Biochemist: The starting design is a 68-residue minibinder against an SRPBCC family protein from Actinomycetes.

Target: MATTLEASIDIDATPQDVWAVVSDLKRMGEWSPQCRKMRVLGGVVEEGTKTVNINRKGLLVWPTTSKVVKFQPNKAIAFRILENRTIWSYELEPTSGGTKVIERREAPTGTSKVSQFLVKTVLGGNEDFEVDLVNGMNTTLARIKSAAERK

Starting binder: MSRAERRRRFLEAFKRGLERILKLRDSEELTEEEDKEIESAAAIAVVPAEEFDDEDLDEIIDEFEDEL

The predicted pose of the binder on its target:
């Protein structure tokens, strides 16, 4: 039912400093508890860049692939995950105290019956999975904040 | 299932996903059949987290990149 999950955080750093952390996709495994590795193919992050990713939930890991579908320096980055039909995005808003980062996961077409079965039987059910996702999103934002504020 | 077979399934899943995502332009969407095939390839590549350490995963990704 929830096709969009969202979390946000206020960071005491400029949009440029926050962008340097957020857009460095190869470091996603340092921030996201759901991402064990994200490898940027070709080494450069820009619109159209592809990645291969290794995901983790509990005791399991699995591979996915993605493509950067939005790349607006200092403002926004988004990437489409092919295998689960989701789009993950990070939007930066300048604030008087620094930068607000909004992290979103969108599932505009929903998931397939195979994905729903896997989530329900192997990964702990759809409702528990979404709670875990939001918790992971908040963890990701907190770690990005720590890295960006370290200057 | 052997470790070699699990590694091969990881590589195959990356290959299938990349082949598809390279062909997608603008707002093109996968057919329902393609969607199921790609999702199934990823699902059969699910492994216990203990099976591959970080070095193993780096090697798998490095091998995949070398084949591009």
């Amino acid at each position: 039912m929830a096709t969009t999950l969202e979390a946000s955080i206020d960071i005491d750093a400029t949009p440029q400093d926050v962008w340097a952390v957020v857009s460095d996709l190869k470091r996603m495994g340092e921030w996201s508890p759901q991402c064990r590795k994200m490898r940027v193919l070709g080494g450069v992050v820009e619109e159209g860049t592809k990645t291969v990713n290794i995901n983790r939930k509990g005791l399991l890991v699995w591979p996915t692939t993605s493509k950067v579908v939005k790349f607006q320096p200092n403002k926004a980055i988004a990437f489409r995950i092919l295998e689960n039909r989701t789009i993950w995005s990070y939007e930066l808003e300048p604030t008087s105290g620094g930068t607000k980062v909004i992290e979103r996961r969108e599932a505009p077409t929903g998931t397939s019956k195979v994905s729903q079965f896997l989530v329900k039987t192997v990964l702990g059910g759809n409702e528990d999975f979404e709670v875990d996702l939001v918790n992971g999103m908040n963890t990701t934002l907190a770690r990005i904040k720590s890295a960006a504020e370290r200057k | 299932m052997s470790r070699a077979e699990r590694r091969r399934r990881f590589l195959e899943a990356f290959k299938r996903g990349l082949e598809r995502i390279l062909k997608l332009r603008d707002s093109e969407e996968l057919t329902e059949e393609e969607d199921k095939e790609i999702e199934s390839a990823a699902a059969i590549a699910v492994v216990p987290a203990e099976e591959f350490d970080d070095e193993d995963l780096d090697e798998i990704i490095d091998e995949f990149e070398d084949e591009l």

How does it sit?

Structural biologist: Every structure and binding effect here is a model's prediction, with nothing measured. Binder helix 1 lays F10, F14 and I21 across target strand and loop residues, including I54, P63 and L82. Helix 2 reaches target E83 and V114, and the following loop pairs its backbone with target L59 and V61. Helix 3 presents acidic side chains to target R36, K37 and R39. This design is our template until a better candidate replaces it.

Biochemist: What happens with A42L, A49D, D54E and L57F?

Structural biologist: In the template, A42 touches target E83, A49 hydrogen-bonds to target R36 and L59, D54 pairs with target R36, and L57 contacts target R36, K37 and I54. The candidate is a poorer predicted binder. Its pose shifts, with L42 reaching target P63 and L118, and D49 pairing with target R56. Positions 49, 54 and 57 all lose target R36, which may outweigh those gains.

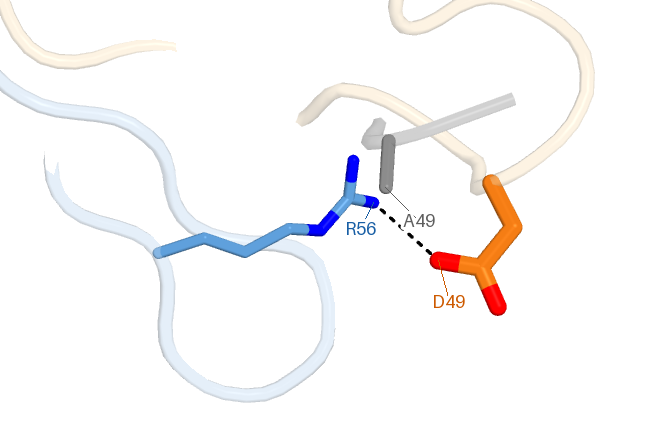
A49D near target R56, with the old binder laid onto the new pose, the old side chain gray, the new orange and target residues blue. Each close-up shows one of several predicted models, with close polar atoms joined by dashes; a bond that most other predictions lack is treated as absent in the text.

Biochemist: And E29D, L30Y, E39Q and I61N?

Structural biologist: E29 has no steady partner, L30 touches target L82, E39 hydrogen-bonds to target S112 and S115, and I61 rests against target K37, R39 and V52. These substitutions are expected to hurt greatly. No reliable pose emerges, so I can only suggest that polar asparagine at 61 sacrifices useful packing.

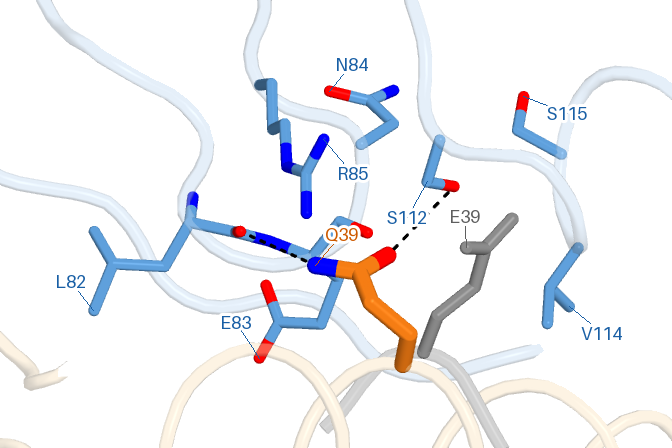
E39Q with nearby target residues, including S112, V114 and S115.

Biochemist: How about F14V, I38Y, A49Y and D58Y?

Structural biologist: F14 covers target V52, I54 and P63, while I38 meets target L82 and E83. A49 bonds to target R36 and L59, and D58 pairs with target K37 and R39. This is a far poorer predicted binder, without a dependable placement. Shrinking a hydrophobic contact, adding bulk and removing a charge could each contribute.

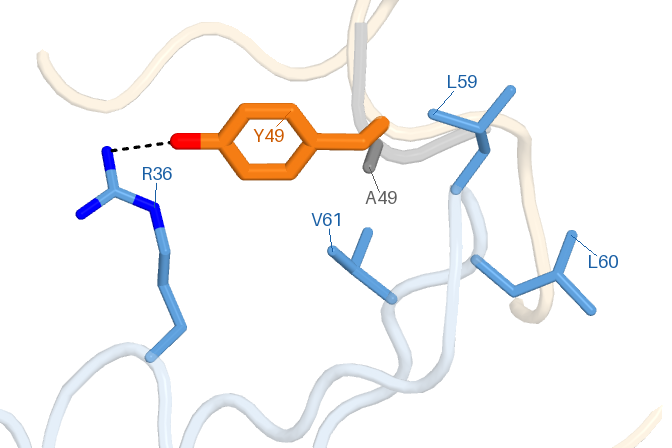
A49Y beside target R36, L59, L60 and V61.

Biochemist: What do I21S, L30V and D35R do?

Structural biologist: I21 touches target S66, K67 and L82, L30 shares that leucine, and D35 forms a salt bridge with target R85. Predicted binding suffers badly, and the pose is uncertain. Plausibly the smaller side chains uncover target L82 while the new arginine repels target R85.

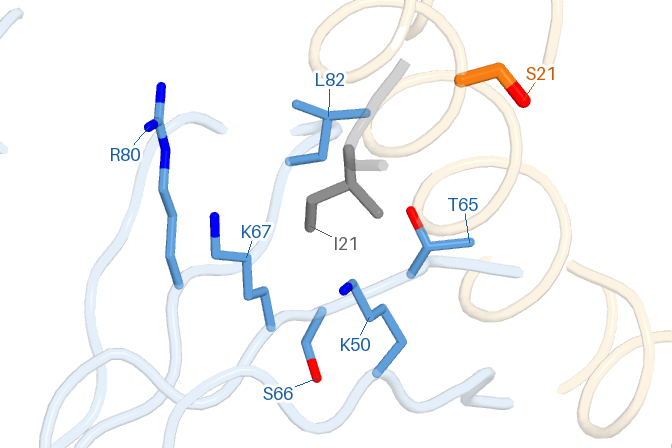
I21S laid onto the earlier pose, near target S66, K67 and L82.

Biochemist: And F52Y alone?

Structural biologist: F52 hydrogen-bonds through its backbone to target R36. Tyrosine is expected to hurt. That bond survives the added hydroxyl, so the contacts don't explain the decline.

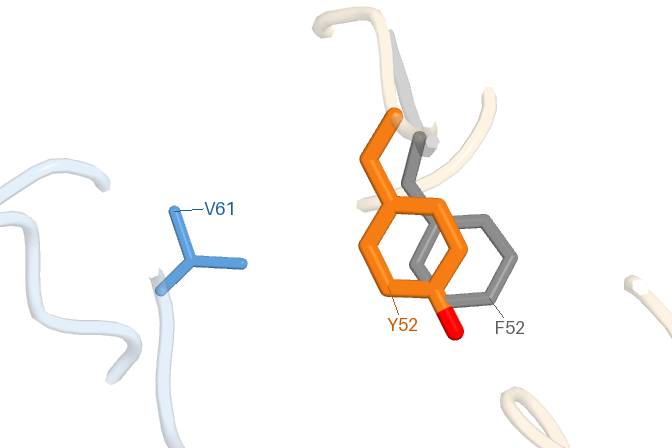
F52Y beside target V61.

Biochemist: What about E39H, A49Y and D54W?

Structural biologist: E39 bonds to target S112 and S115, A49 to target R36 and L59, and D54 pairs with that same arginine. The result is a much poorer predicted binder. H39 now bonds to target E83 and S112, Y49 contacts target L59 and V61, and W54 lies against target R36 and I54. The added packing may not repay the lost polar bonds to target R36 and S115.

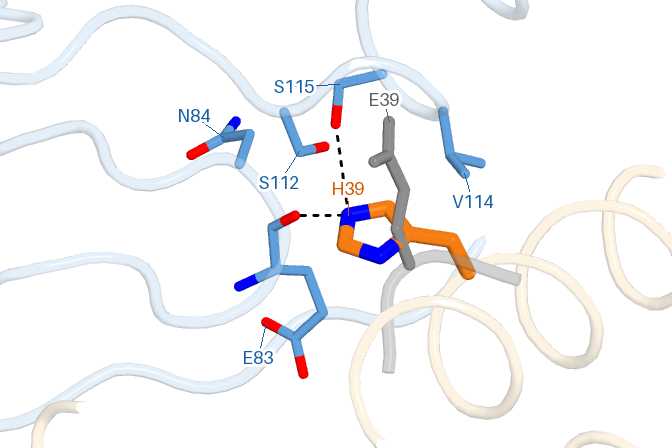
E39H among target E83, N84, S112, V114 and S115.

Biochemist: Suppose E39H comes with A42K, P48L and D54Y?

Structural biologist: E39 and D54 have the partners just described, A42 touches target E83, and P48 only grazes target L59 through V61. This combination is expected to hurt severely, and it yields no trustworthy pose. Removing two acids and adding lysine may suit this basic surface poorly, and losing proline could loosen the binder's loop.

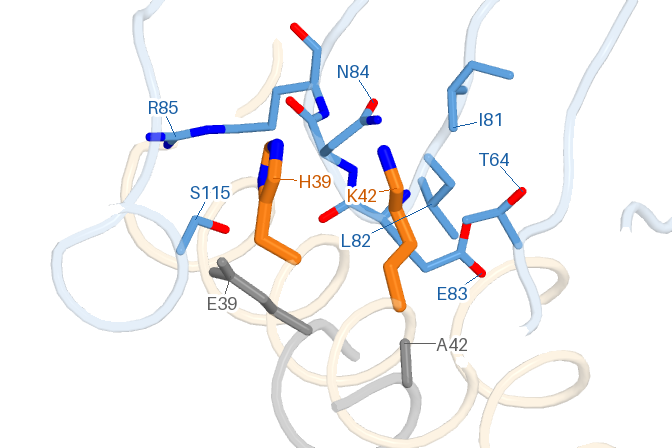
E39H and A42K laid onto the earlier pose, near target E83, R85 and S115.

Biochemist: How do S27V, A42L, V46I and F52Y fare?

Structural biologist: S27 lacks a steady contact, A42 touches target E83, V46 meets target L60 and W62, and F52 bonds to target R36. This candidate is a better predicted binder and becomes the template. L42 reaches target P63 and L118, while I46 adds target F117, T121 and V122. Y52 meets target V61, and V27 brushes target L82. Fuller hydrophobic packing between the target's strand and helix is a likely reason, though no substitution can take individual credit, and F52Y alone is unfavorable in the starting design.

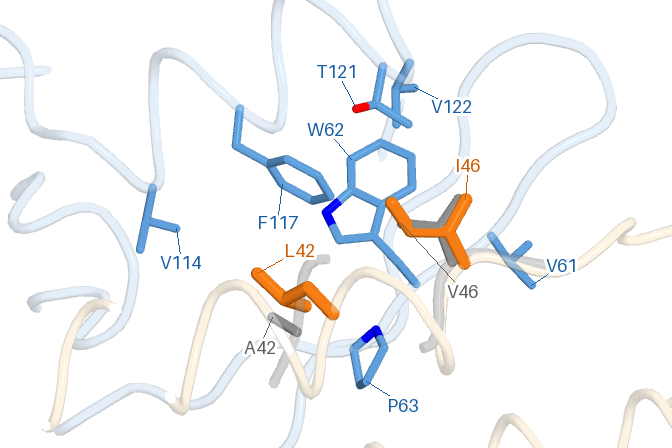
V46I and A42L with target residues including W62, P63, F117 and V122.

Biochemist: What does D58Q do to this template?

Structural biologist: D58 makes salt bridges with target K37 and R39. Glutamine gives a poorer predicted binder. It still touches target K37, but a neutral amide cannot replace either charge pair, which probably explains the cost.

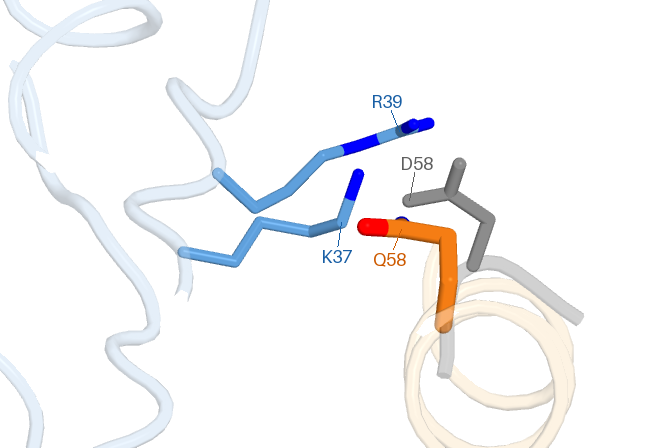
D58Q beside target K37 and R39.

Biochemist: And I46D?

Structural biologist: I46 nestles among target L60, W62, F117, T121 and V122. Aspartate is expected to hurt a great deal. The pose shifts, leaving D46 against only target L59. A carboxylate is costly to strip of water, so it probably cannot occupy that largely nonpolar patch.

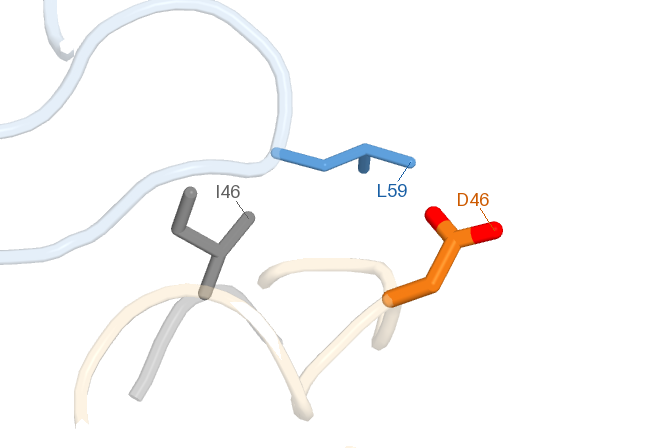
I46D near target L59, with the old binder laid onto the new pose.

Biochemist: What about D54E by itself?

Structural biologist: D54 pairs with target R36 and touches target K37. The longer acid makes a poorer predicted binder. Its salt bridge persists, but contacts elsewhere disappear, including binder L57 against target R36. The extra methylene may disturb the surrounding fit.

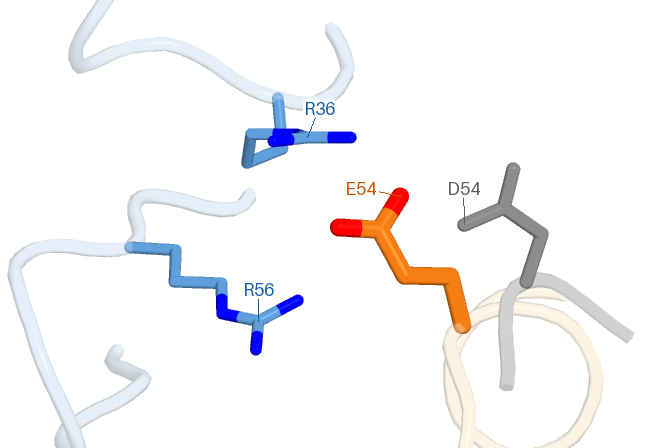
D54E near target R36 and R56, with the old binder laid onto the new pose.

Biochemist: And I21R, L30P, V47I and D54E together?

Structural biologist: I21 touches target E83, L30 contacts target L82 and R85, V47 pairs backbones with target V61, and D54 engages target R36 and K37. Predicted binding is far poorer. R21 gains a salt bridge to target E83, and I47 adds packing against target V61. However, P30 has no steady partner, and E54 pairs with target K37 instead of R36. Losing the leucine's contacts may compound the cost of D54E.

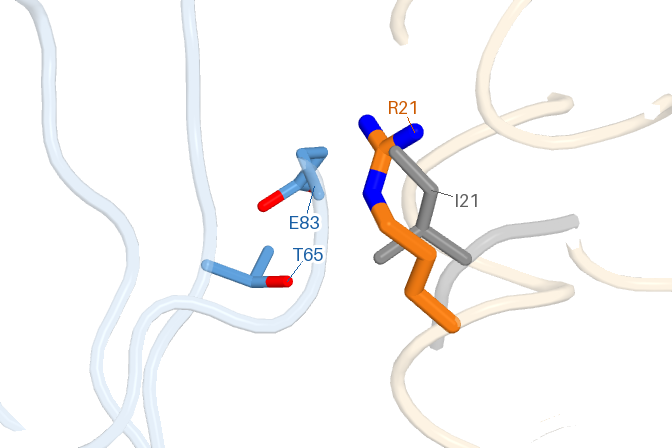
I21R near target T65 and E83, with the old binder laid onto the new pose.

Biochemist: How does D35N fare?

Structural biologist: D35 forms a salt bridge with target R85. The substitution is expected to hurt. N35 merely brushes target V114, and binder L30 loses its backbone bond to target R85, suggesting that the acid helps position that arginine.

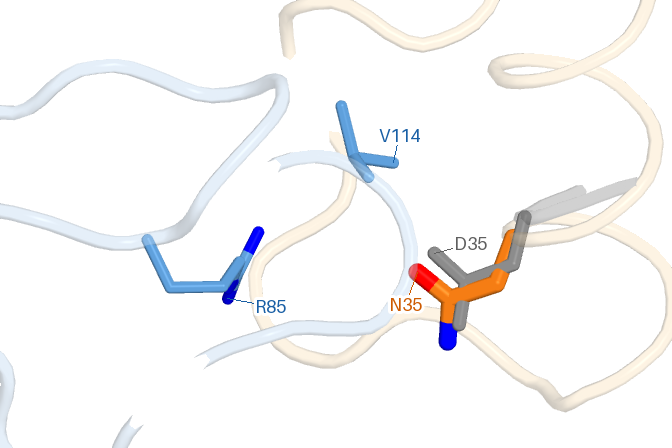
D35N with target R85 and V114.

Biochemist: What about V47I on its own?

Structural biologist: V47 shares a backbone hydrogen bond with target V61. Predicted binding is essentially unchanged, so the template keeps valine. I47 preserves the bond and adds side-chain contact there, but binder L57 loses target K37 and I54, so gains and losses may cancel.

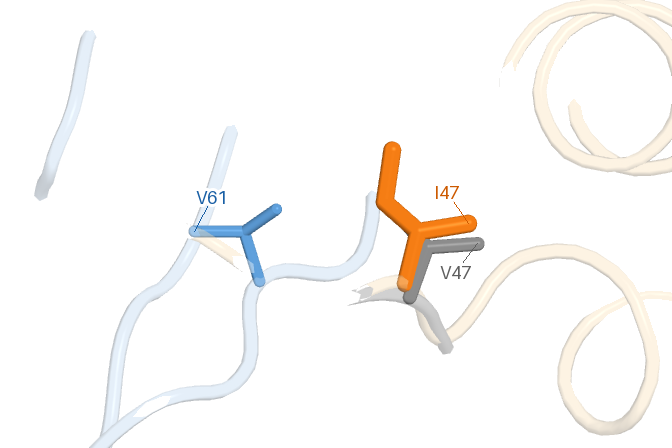
V47I beside target V61.

Biochemist: And E59R?

Structural biologist: Binder E59, in helix 3, has no lasting contact with the target. Arginine is expected to help, and it joins the template. It has no steady partner either, so the contacts offer no explanation. An effect on the binder's own charge balance is possible.

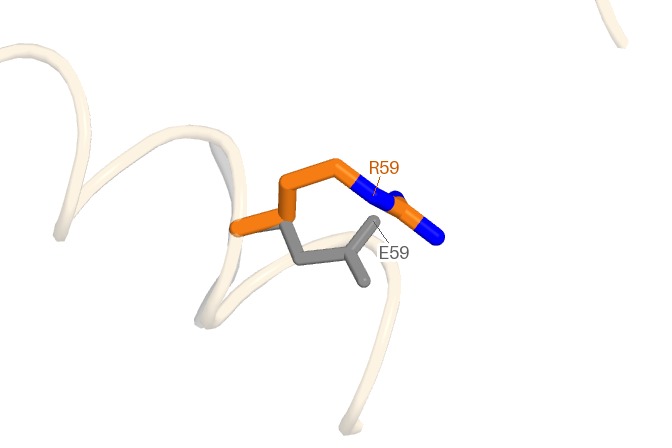
E59R, with no target residue close enough to draw.

Biochemist: What does D35E do?

Structural biologist: D35 still pairs with target R85. Glutamate yields a poorer predicted binder despite keeping that bridge. The contacts leave the cause open, but alongside D35N it suggests that both length and charge matter.

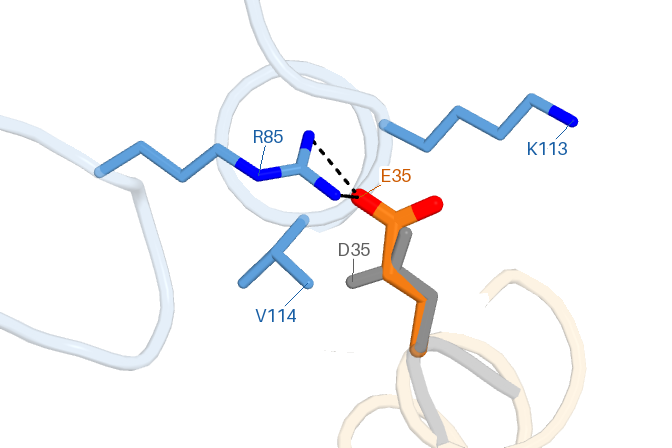
D35E near target R85, K113 and V114.

Biochemist: How about L22F, R25E, E39K and L42D?

Structural biologist: L22 lightly contacts target V52 and T65, and R25 skims target K50 and L82. E39 now rests against target F117, and L42 against target P63. The set is expected to hurt sharply, with no convincing pose. Putting a charge in place of the hydrophobic L42 is one plausible cause among several.

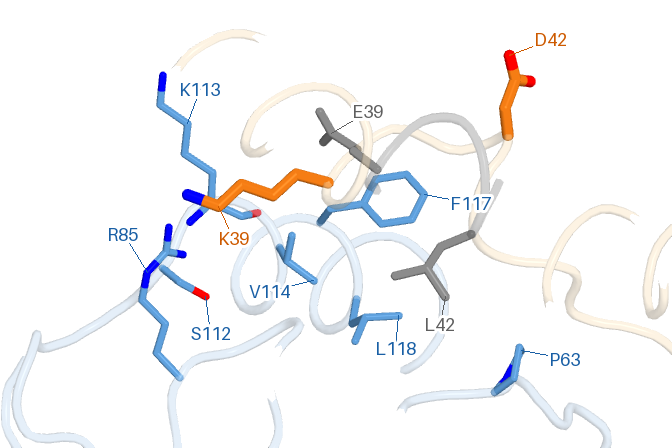
E39K and L42D laid onto the earlier pose, near target P63, F117 and L118.

Biochemist: And I21L, R25V and V47I?

Structural biologist: I21 touches target E83, R25 only skims target K50 and L82, and V47 bonds to target V61. Together they give a better predicted binder, and all three enter the template. L21 spans target L82 and E83, and I47 adds packing against target V61. V25 settles against target K50, T65 and S66, with a backbone bond to target R80. Since V47I alone makes little difference earlier, the gain may come from closer helix 1 packing and less positive charge near target K50.

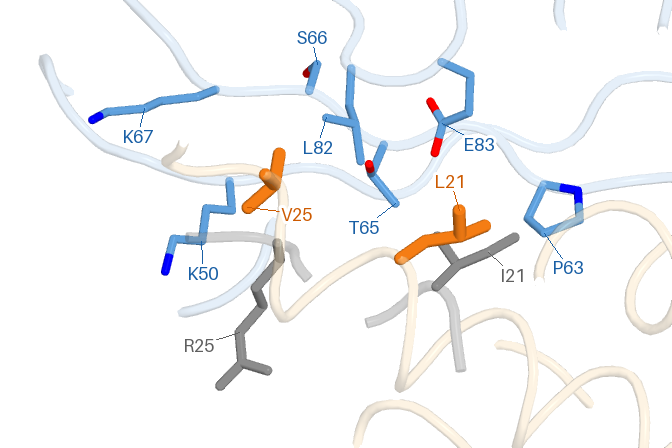
R25V and I21L with target residues including K50, T65, S66, L82 and E83.

Biochemist: What happens with F14S, V25A, Y52L and D58P?

Structural biologist: F14 covers target I54 and P63, V25 has the contacts just described, Y52 meets target R36, I54 and V61, and D58 pairs with target K37 and R39. This is a far poorer predicted binder. S14 scarcely reaches target P63, while A25, L52 and P58 retain only target K50, V61 and K37, respectively. Lost packing and salt bridges probably contribute, and proline may distort helix 3.

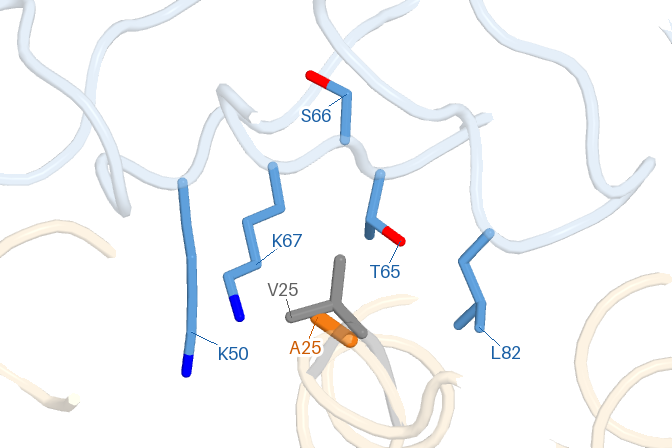
V25A near target K50, T65, S66, K67 and L82.

Biochemist: Which design comes out best overall?

Structural biologist: The template carrying I21L, R25V, S27V, A42L, V46I, V47I, F52Y and E59R. It is a far better predicted binder than the start, with a confidently modelled interface.

Final binder: MSRAERRRRFLEAFKRGLERLLKLVDVEELTEEEDKEIESALAIAIIPAEEYDDEDLDRIIDEFEDEL

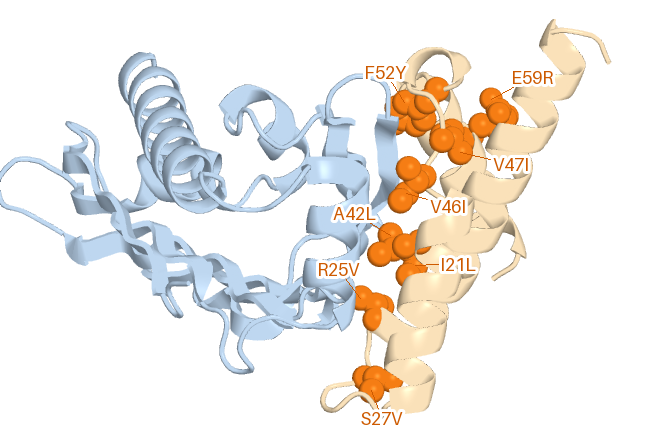
The final complex, with the target pale blue, the binder pale orange and side chains that differ from the start as orange spheres.

Biochemist: So what does this target want from a binder?

Structural biologist: The predictions favor a hydrophobic center bordered by acids. Binder F14 and L18 cover the patch around target P63, while L21, L30 and I38 gather around target L82. Uncharged V25 fits beside target K50. Aliphatic L42 reaches target L118, and I46 meets target L60 and W62. Binder positions 47 and 49 pair backbones with target V61 and L59, with either valine or isoleucine tolerated at 47. Several of these preferences come from grouped substitutions, so their individual value is uncertain.

Along helix 3, D54, D58, D62 and E65 complement target R36, K37 and R39. Single substitutions favor aspartate over glutamate at binder positions 35 and 54, and over a neutral amide at 35 and 58. The predictions argue against lengthening the acids at 35 and 54, neutralizing those at 35 and 58, or placing an acid at 46. More tentatively, they disfavor charge at 42, small side chains at 14, and proline at 30 or 58.